A phenylalanine on a helix of MazG nucleotide pyrophosphohydrolase from Eubacteriales was the only aromatic residue at the site examined here. It lay among aliphatic, polar and charged side chains on a largely helical surface, against which variants of a 92-residue minibinder were ranked.

Target sequence: MKELIKKCHMNSANKGFWEDVRAIEVLYQNCIIDKKFKESMINNAIATRLALIQSEVSEALEELRKGDMENFKEELADICIRIFDLSGGLKIDLEEKILEKMKKNESRGYKHGKKF

Starting binder sequence: GGNFDDIDVADLDADDFDFGEEGLKLAKEFASKLSKKDFKKLMKKAEKGEDADKLILKIVNKAVSDRDKAIKMIRFLKFFVRLLRDHFAFNR

Modelled complex:
């Protein structure tokens, strides 16, 4: 998983999709904006990326409603690519976080074979 | 400083500024030449949705003497103004 996340983020960054975050960092490093303004701008950049993930989920739902299973698979891939790009750009160890969450869910979700 | 009033700022595209390794060094240089006063003026233009091209040109004329750097700084400042405009639109 870590290698695929790195590839997704590198491709996105090479296409210029992280230039907003790079510019914000440059402005902060040169004392043009303060820490609070930087954090607000970064939060908005993250929120935009979350909205784009939601858009791919909506597209996947539409393909499912149309019965187009090939395009549905492509939309699932797009969702994952966007999540991996975001995780890579924020330097989140997403694989580690998934494994931690799965372990917690096993502990909570055990109800004589019931789902978590 | 220089005189770059012959450059049509509207014809230069913010997306043509390359934030690769060399571009990042230039961005840091350009940010270091942007006074807090000029930043506040750019921010007000962005917040009000006003055209910033004349202000950008004034800033660039003060900051650099090389024409190639002037073109790159104009692109950088156009990108920066767009970033501010997007920020204010999102927070409204």

Structures and outcomes alike were computed rather than measured, each verdict reflecting how the modelled interface was rated. Each round compared a variant with the working design, the best up to that point. Residues belong to the binder unless assigned to the target.

## Round 1: positions 32 and 43

S32->L + M43->F replaced a helix 1 serine that grazed target N30 and a helix 2 methionine resting against target F37. With these substitutions, the complex was predicted to form less readily. The variant could not be placed reliably on the target, leaving the loss unexplained and attributable to neither change alone.

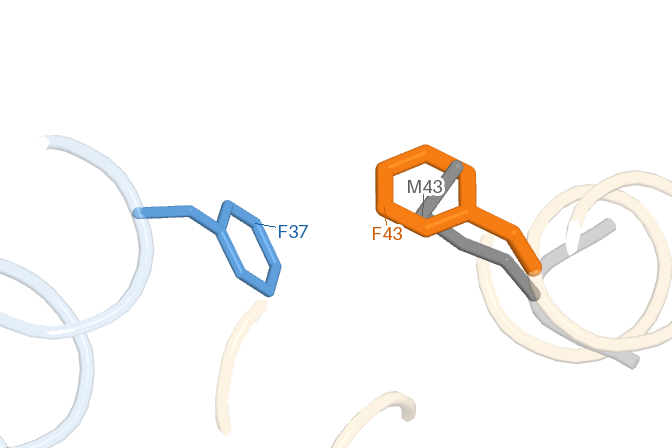
M43->F beside target F37, with the old side chain in gray, the new one in orange and target residues in blue. The close-ups each come from a single predicted structure, whose polar contacts are dashed; the description keeps to bonds found in a majority of the models.

## Round 2: position 79

F79->R exchanged a helix 4 ring that lay across target E19, D20 and A23. The variant underperformed the working design in the predictions, and no dependable binding geometry emerged. Although the nearby acids might seem to invite arginine, ring packing against their carbon atoms and the alanine probably mattered more than charge pairing.

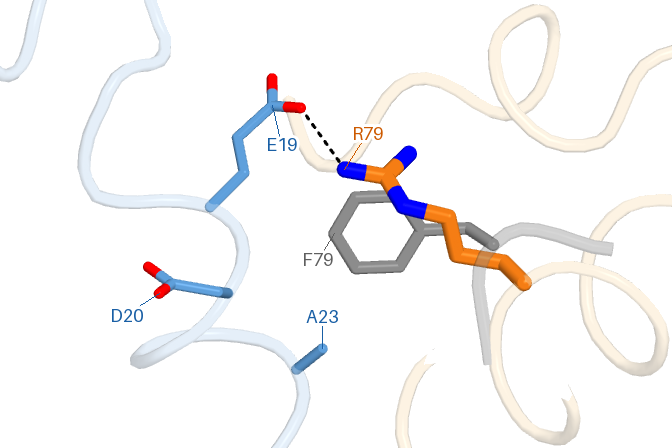
F79->R with target E19, D20 and A23.

## Round 3: position 31

A31->Q lengthened a helix 1 side chain that sat against target N30. Here the substitution lowered predicted binding. The variant's placement was uncertain, but a reasonable inference is that alanine allowed a close approach that glutamine disturbed.

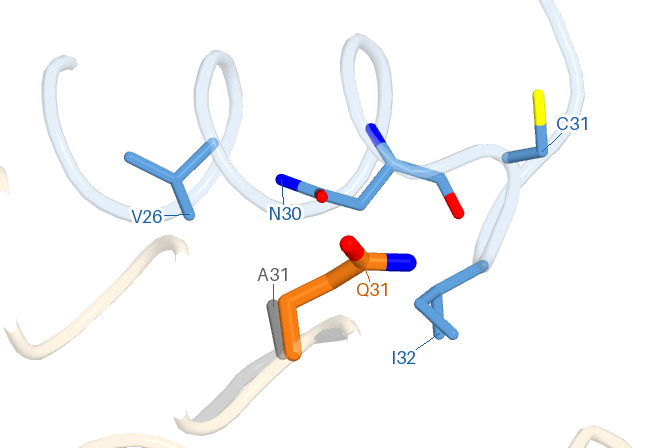
A31->Q, with the variant superimposed on the earlier design's pose, near target V26, N30, C31 and I32.

## Round 4: positions 28 and 87

K28->N + H87->Y altered a helix 1 lysine touching target V26 and a helix 4 histidine that contacted target F37, S40 and M41 and hydrogen-bonded to target N44. Modelled engagement likely intensified, and the variant became the working design.

N28 retained target V26 and added a hydrogen bond to target N30. Y87 kept the histidine's packing partners but hydrogen-bonded to target S40 instead. Elsewhere, F39 reached target L27 and F80 reached target A23, while N91 lost its bond to target N44. Amide pairing and a larger ring may both have helped, though their contributions were not separated.

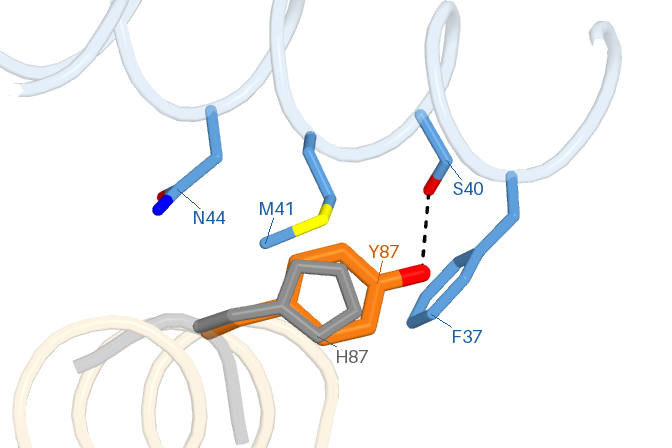
H87->Y among target F37, S40, M41 and N44.

## Round 5: position 86

D86->P changed a helix 4 residue in marginal contact with target N44. Following this substitution, the binder was predicted to bind more weakly. Proline made no lasting target contact, and L84 parted from target F37. Lacking a backbone amide hydrogen, proline probably distorted the helix that presented L83 and Y87.

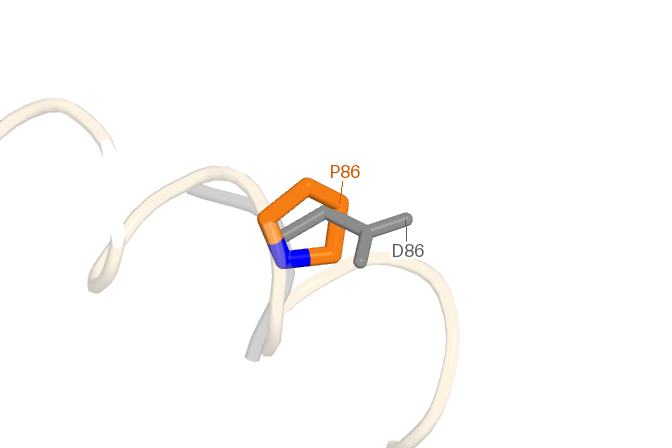
D86->P, with no target residue near enough to be shown.

## Round 6: position 28

N28->T removed the amide that touched target V26 and hydrogen-bonded to target N30. The resulting complex was expected to form less readily. Threonine only brushed those residues, suggesting that its shorter, branched side chain could not reach far enough to keep the bond.

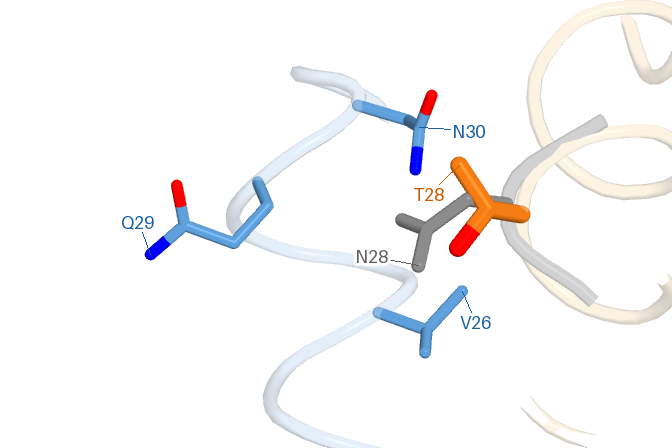
N28->T near target V26, Q29 and N30.

## Round 7: position 18

D18->R reversed the charge of a loop aspartate lying close to the likewise negative target E19. The variant outperformed the working design in the calculations and replaced it. R18 scarcely met target E19, but F19 gained a backbone hydrogen bond to that glutamate, while L84 lost contact with target F37. Relief of repulsion was a likelier explanation than a salt bridge.

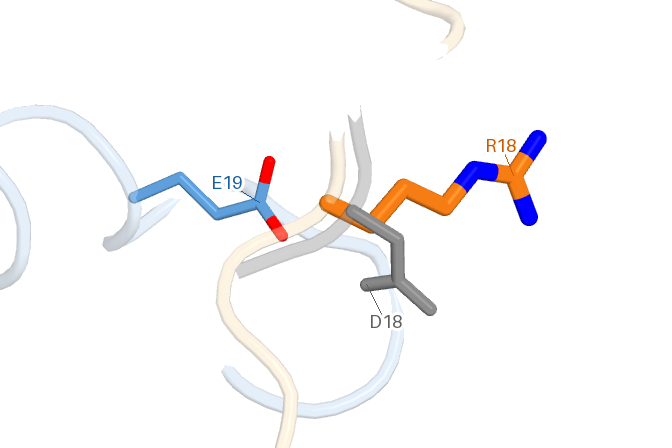
D18->R beside target E19.

## Round 8: position 61

N61->D introduced a charge at a helix 3 position with no persistent target contact. Predicted binding held about steady, and the substitution was not retained. The aspartate also made no regular contact, consistent with a position outside the interface.

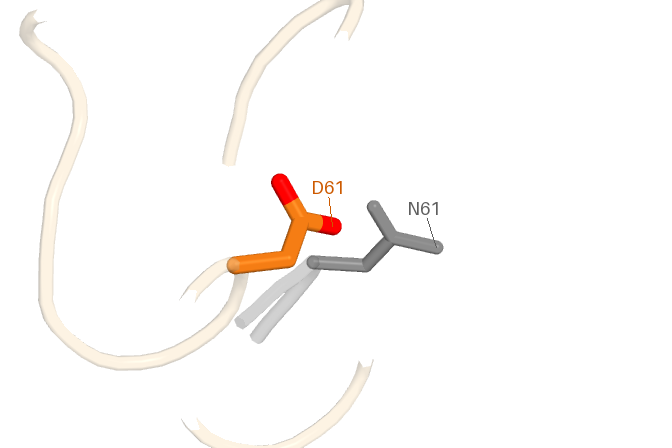
N61->D, with no target residue within drawing range.

## Round 9: position 19

F19->Y added a hydroxyl to a loop residue that lay against target E19, R22 and A23 and made backbone hydrogen bonds to target E19 and R22. Engagement likely faded in the modelled complex. Tyrosine preserved the packing but lost the bond to target R22, perhaps because accommodating the hydroxyl shifted the loop.

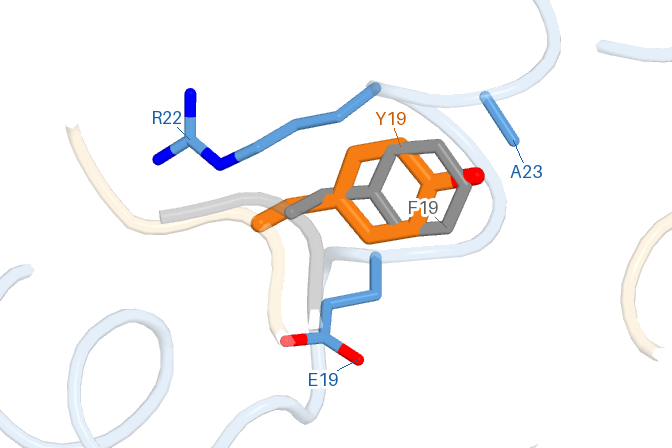
F19->Y with target E19, R22 and A23.

## Round 10: position 87

Y87->V removed a ring that spanned target F37, S40, M41 and N44 and hydrogen-bonded to that serine. After this change, the binder was predicted to bind far more weakly. Valine reached only target M41 and N44. It was apparently too short to cover target F37, and its side chain offered no hydrogen-bonding group.

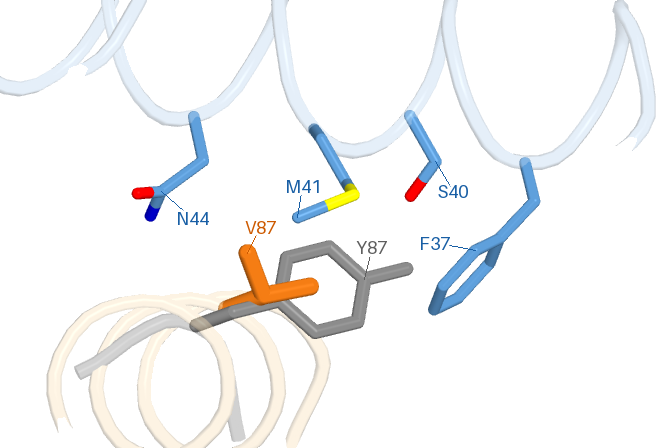
Y87->V among target F37, S40, M41 and N44.

## Round 11: positions 28 and 43

N28->W + M43->F put aromatic rings in place of the asparagine bonded to target N30 and the methionine against target F37. The complex was computed to form much less readily.

W28 leaned on target Q29 and N30 without the hydrogen bond, and F43 still met target F37. L84 regained target F37, but F39 lost target L27. The added bulk probably failed to repay the lost bond and altered packing, although neither substitution was tested alone.

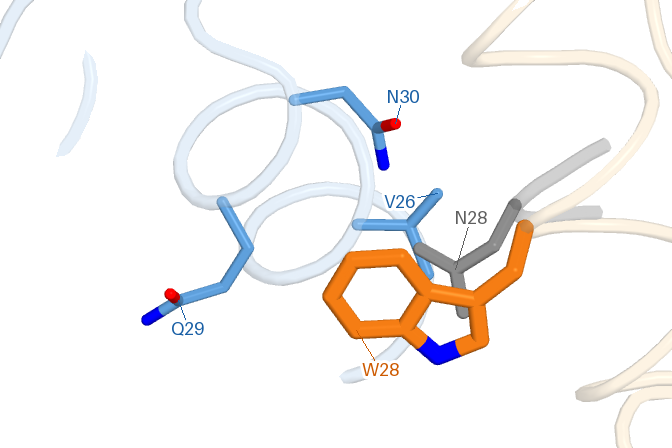
N28->W near target V26, Q29 and N30.

## Round 12: position 80

F80->I exchanged a helix 4 ring touching target A23 and L27 for a smaller, branched side chain. The variant ranked above the working design in predicted binding and was carried forward. I80 contacted only target L27, while F39 gained target F37. The smaller residue may have let neighbouring hydrophobic groups settle together more closely.

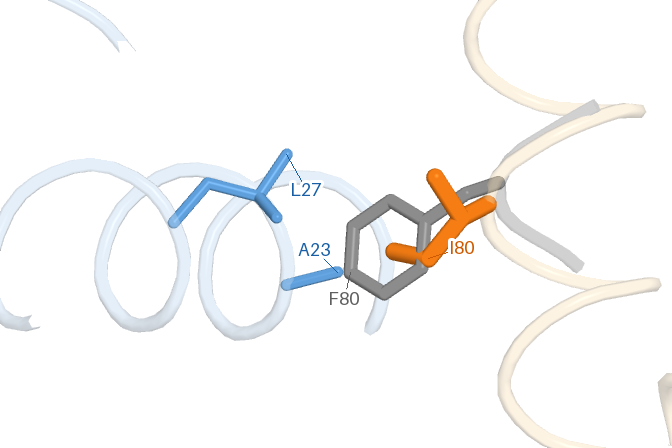
F80->I with target A23 and L27.

## Round 13: position 90

F90->H placed a more polar ring at a helix 4 position adjoining target N44 and A47. Here computed binding stayed roughly level, and the working design kept phenylalanine. Histidine touched only target N44, suggesting that the alanine contact contributed little.

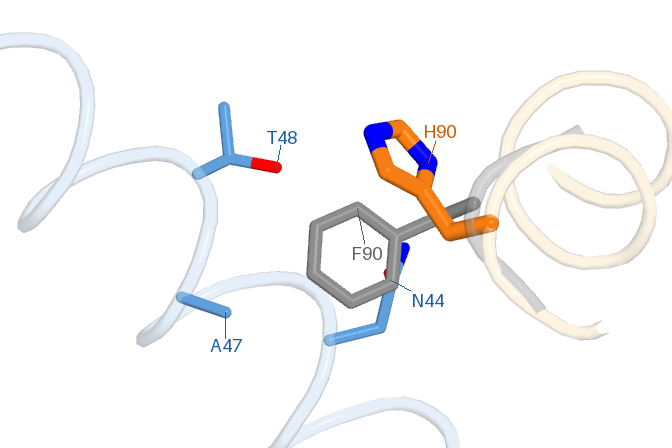
F90->H near target N44, A47 and T48.

## Round 14: positions 27 and 87

A27->M + Y87->I replaced a helix 1 alanine facing target V26 and the tyrosine covering target F37, S40, M41 and N44. Predicted engagement likely fell sharply.

M27 spread over target R22, A23 and V26, while F19 lost its backbone hydrogen bonds and its packing against target R22. I87, like valine before it, retained only target M41 and N44. Loop displacement and loss of the tyrosine were both plausible causes.

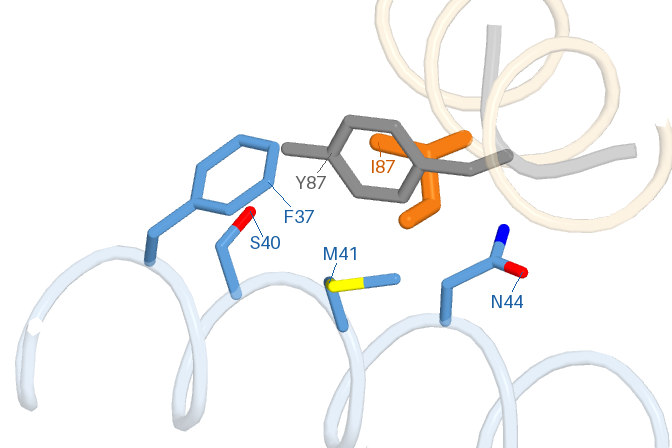
Y87->I among target F37, S40, M41 and N44.

## Round 15: position 32

S32->A removed the hydroxyl from a serine at the fringe of target N30. The binder was then expected to bind about as strongly as before, and serine was kept. Alanine made the same glancing contact, so the hydroxyl appeared dispensable.

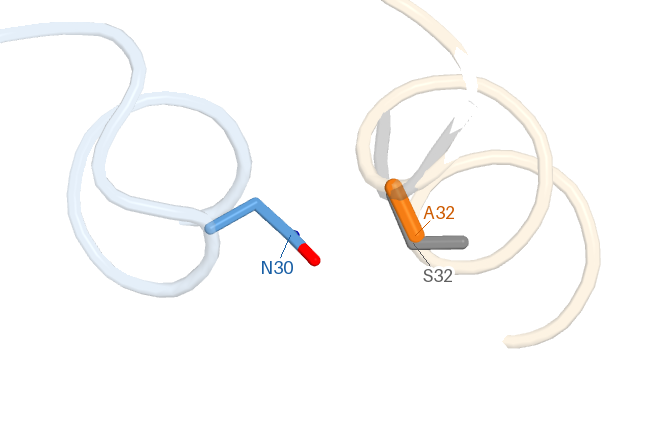
S32->A beside target N30.

## Round 16: positions 31 and 86

A31->Q + D86->E lengthened both the alanine against target N30 and an aspartate that by then had no stable target contact. The complex was predicted to assemble far less readily.

Q31 pressed against target V26, L27 and N30, E86 skimmed target N44, and N28 lost its packing with target V26. Crowding by glutamine would agree with round 3, though a contribution from E86 could not be excluded.

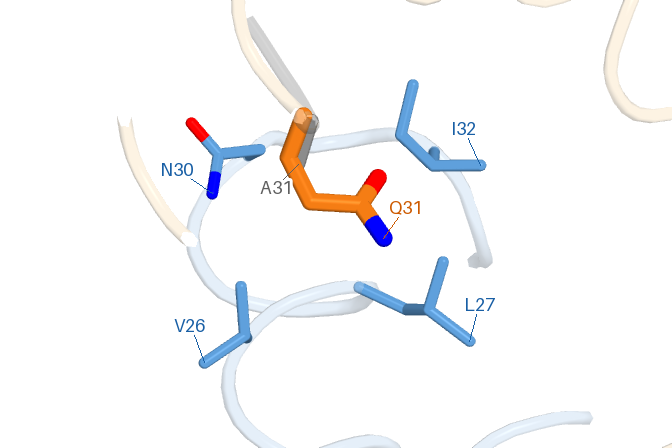
A31->Q with target V26, L27, N30 and I32.

## Round 17: positions 27 and 83

A27->V + L83->W enlarged the alanine facing target V26 and a helix 4 leucine nestled against target D20, I24 and M41. In the predictions, the variant fell far short of the working design.

Both new residues kept the same partners. However, hydrogen bonds from the F19 backbone to target R22 and from N28 to target N30 disappeared, as did the contact of F79 with target A23. Extra volume at either position may have pushed the surfaces apart.

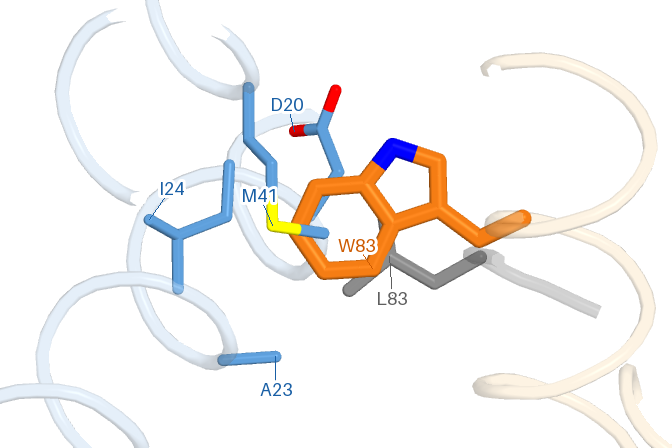
L83->W among target D20, A23, I24 and M41.

## Round 18: position 19

F19->R put a positive charge in place of the loop ring lying on target E19, R22 and A23. This lowered modelled binding. R19 held no consistent contact, and the backbone bonds at this position were lost. Instead, R18 met target E19 and hydrogen-bonded to the backbone of target G16, while L24 touched target R22. These contacts apparently did not compensate for the ring.

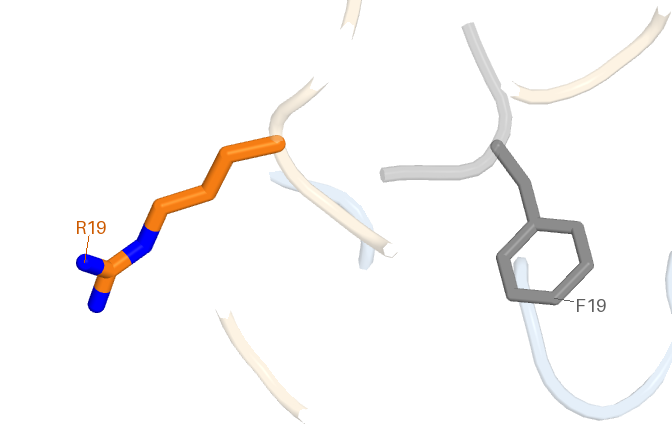
F19->R, with the old binder superimposed on the new pose and no target residue close enough to appear.

## Round 19: positions 17 and 90

F17->Y + F90->N changed a loop residue that just reached target E19 and the ring adjoining target N44 and A47. Computed engagement likely remained steady, and neither substitution was adopted. Y17 stayed peripheral, while N90 contacted and hydrogen-bonded to target N44. The result suggested tolerance at both positions, although offsetting effects were possible.

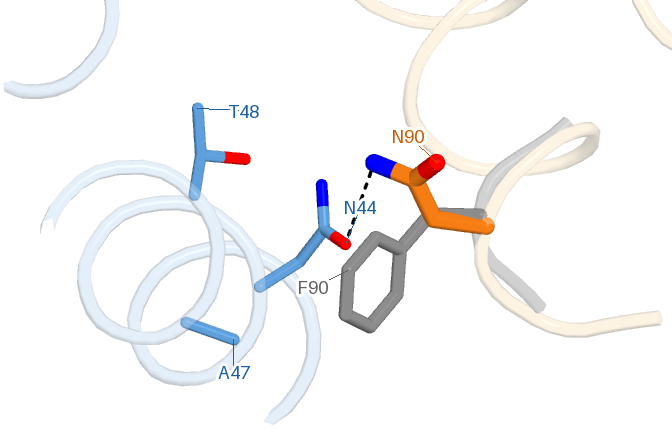
F90->N near target N44, A47 and T48.

## Final design and site preferences

The best design overall came from round 12 and carried D18->R + K28->N + F80->I + H87->Y. Its predicted binding ranked far above that of the start, and its interface was modelled with confidence.

Final binder sequence: GGNFDDIDVADLDADDFRFGEEGLKLANEFASKLSKKDFKKLMKKAEKGEDADKLILKIVNKAVSDRDKAIKMIRFLKFIVRLLRDYFAFNR

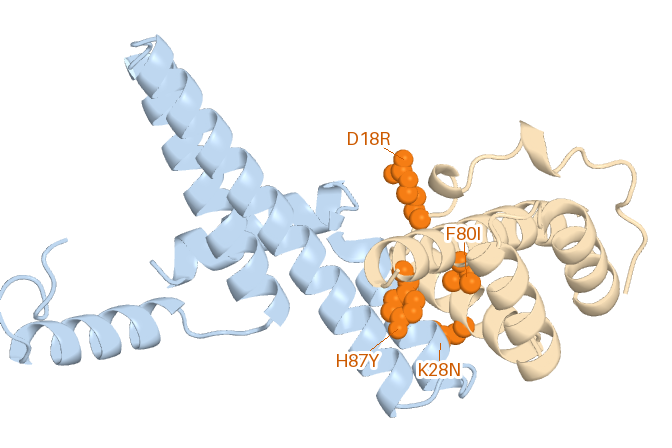
The whole final complex, with the target in pale blue, the binder in pale orange and side chains differing from the start as orange spheres.

The predictions favored a hydrophobic contact surface supported by well-placed hydrogen bonds. In the final model, L34, F39, M43, I80 and L83 together covered target I24, L27, I32, I33, F37 and M41, with isoleucine preferred to phenylalanine at position 80. Tyrosine suited position 87, reaching target F37 while bonding to target S40, and asparagine suited position 28, opposite target N30. Near target E19, the predictions favored phenylalanine at binder positions 19 and 79, and arginine over aspartate at position 18.

Alanine was preferred at position 31. Variants enlarged at positions 27, 43 or 83 also fared worse, though only paired substitutions supplied that evidence. Position 90 accepted polar replacements, and positions 17, 32 and 61 tolerated conservative ones. On these predictions, a design for this target should avoid proline within helix 4, short branched residues at positions 28 and 87, extra bulk where the helices approach closely, and trading a well-packed ring for arginine merely because a target acid lies nearby.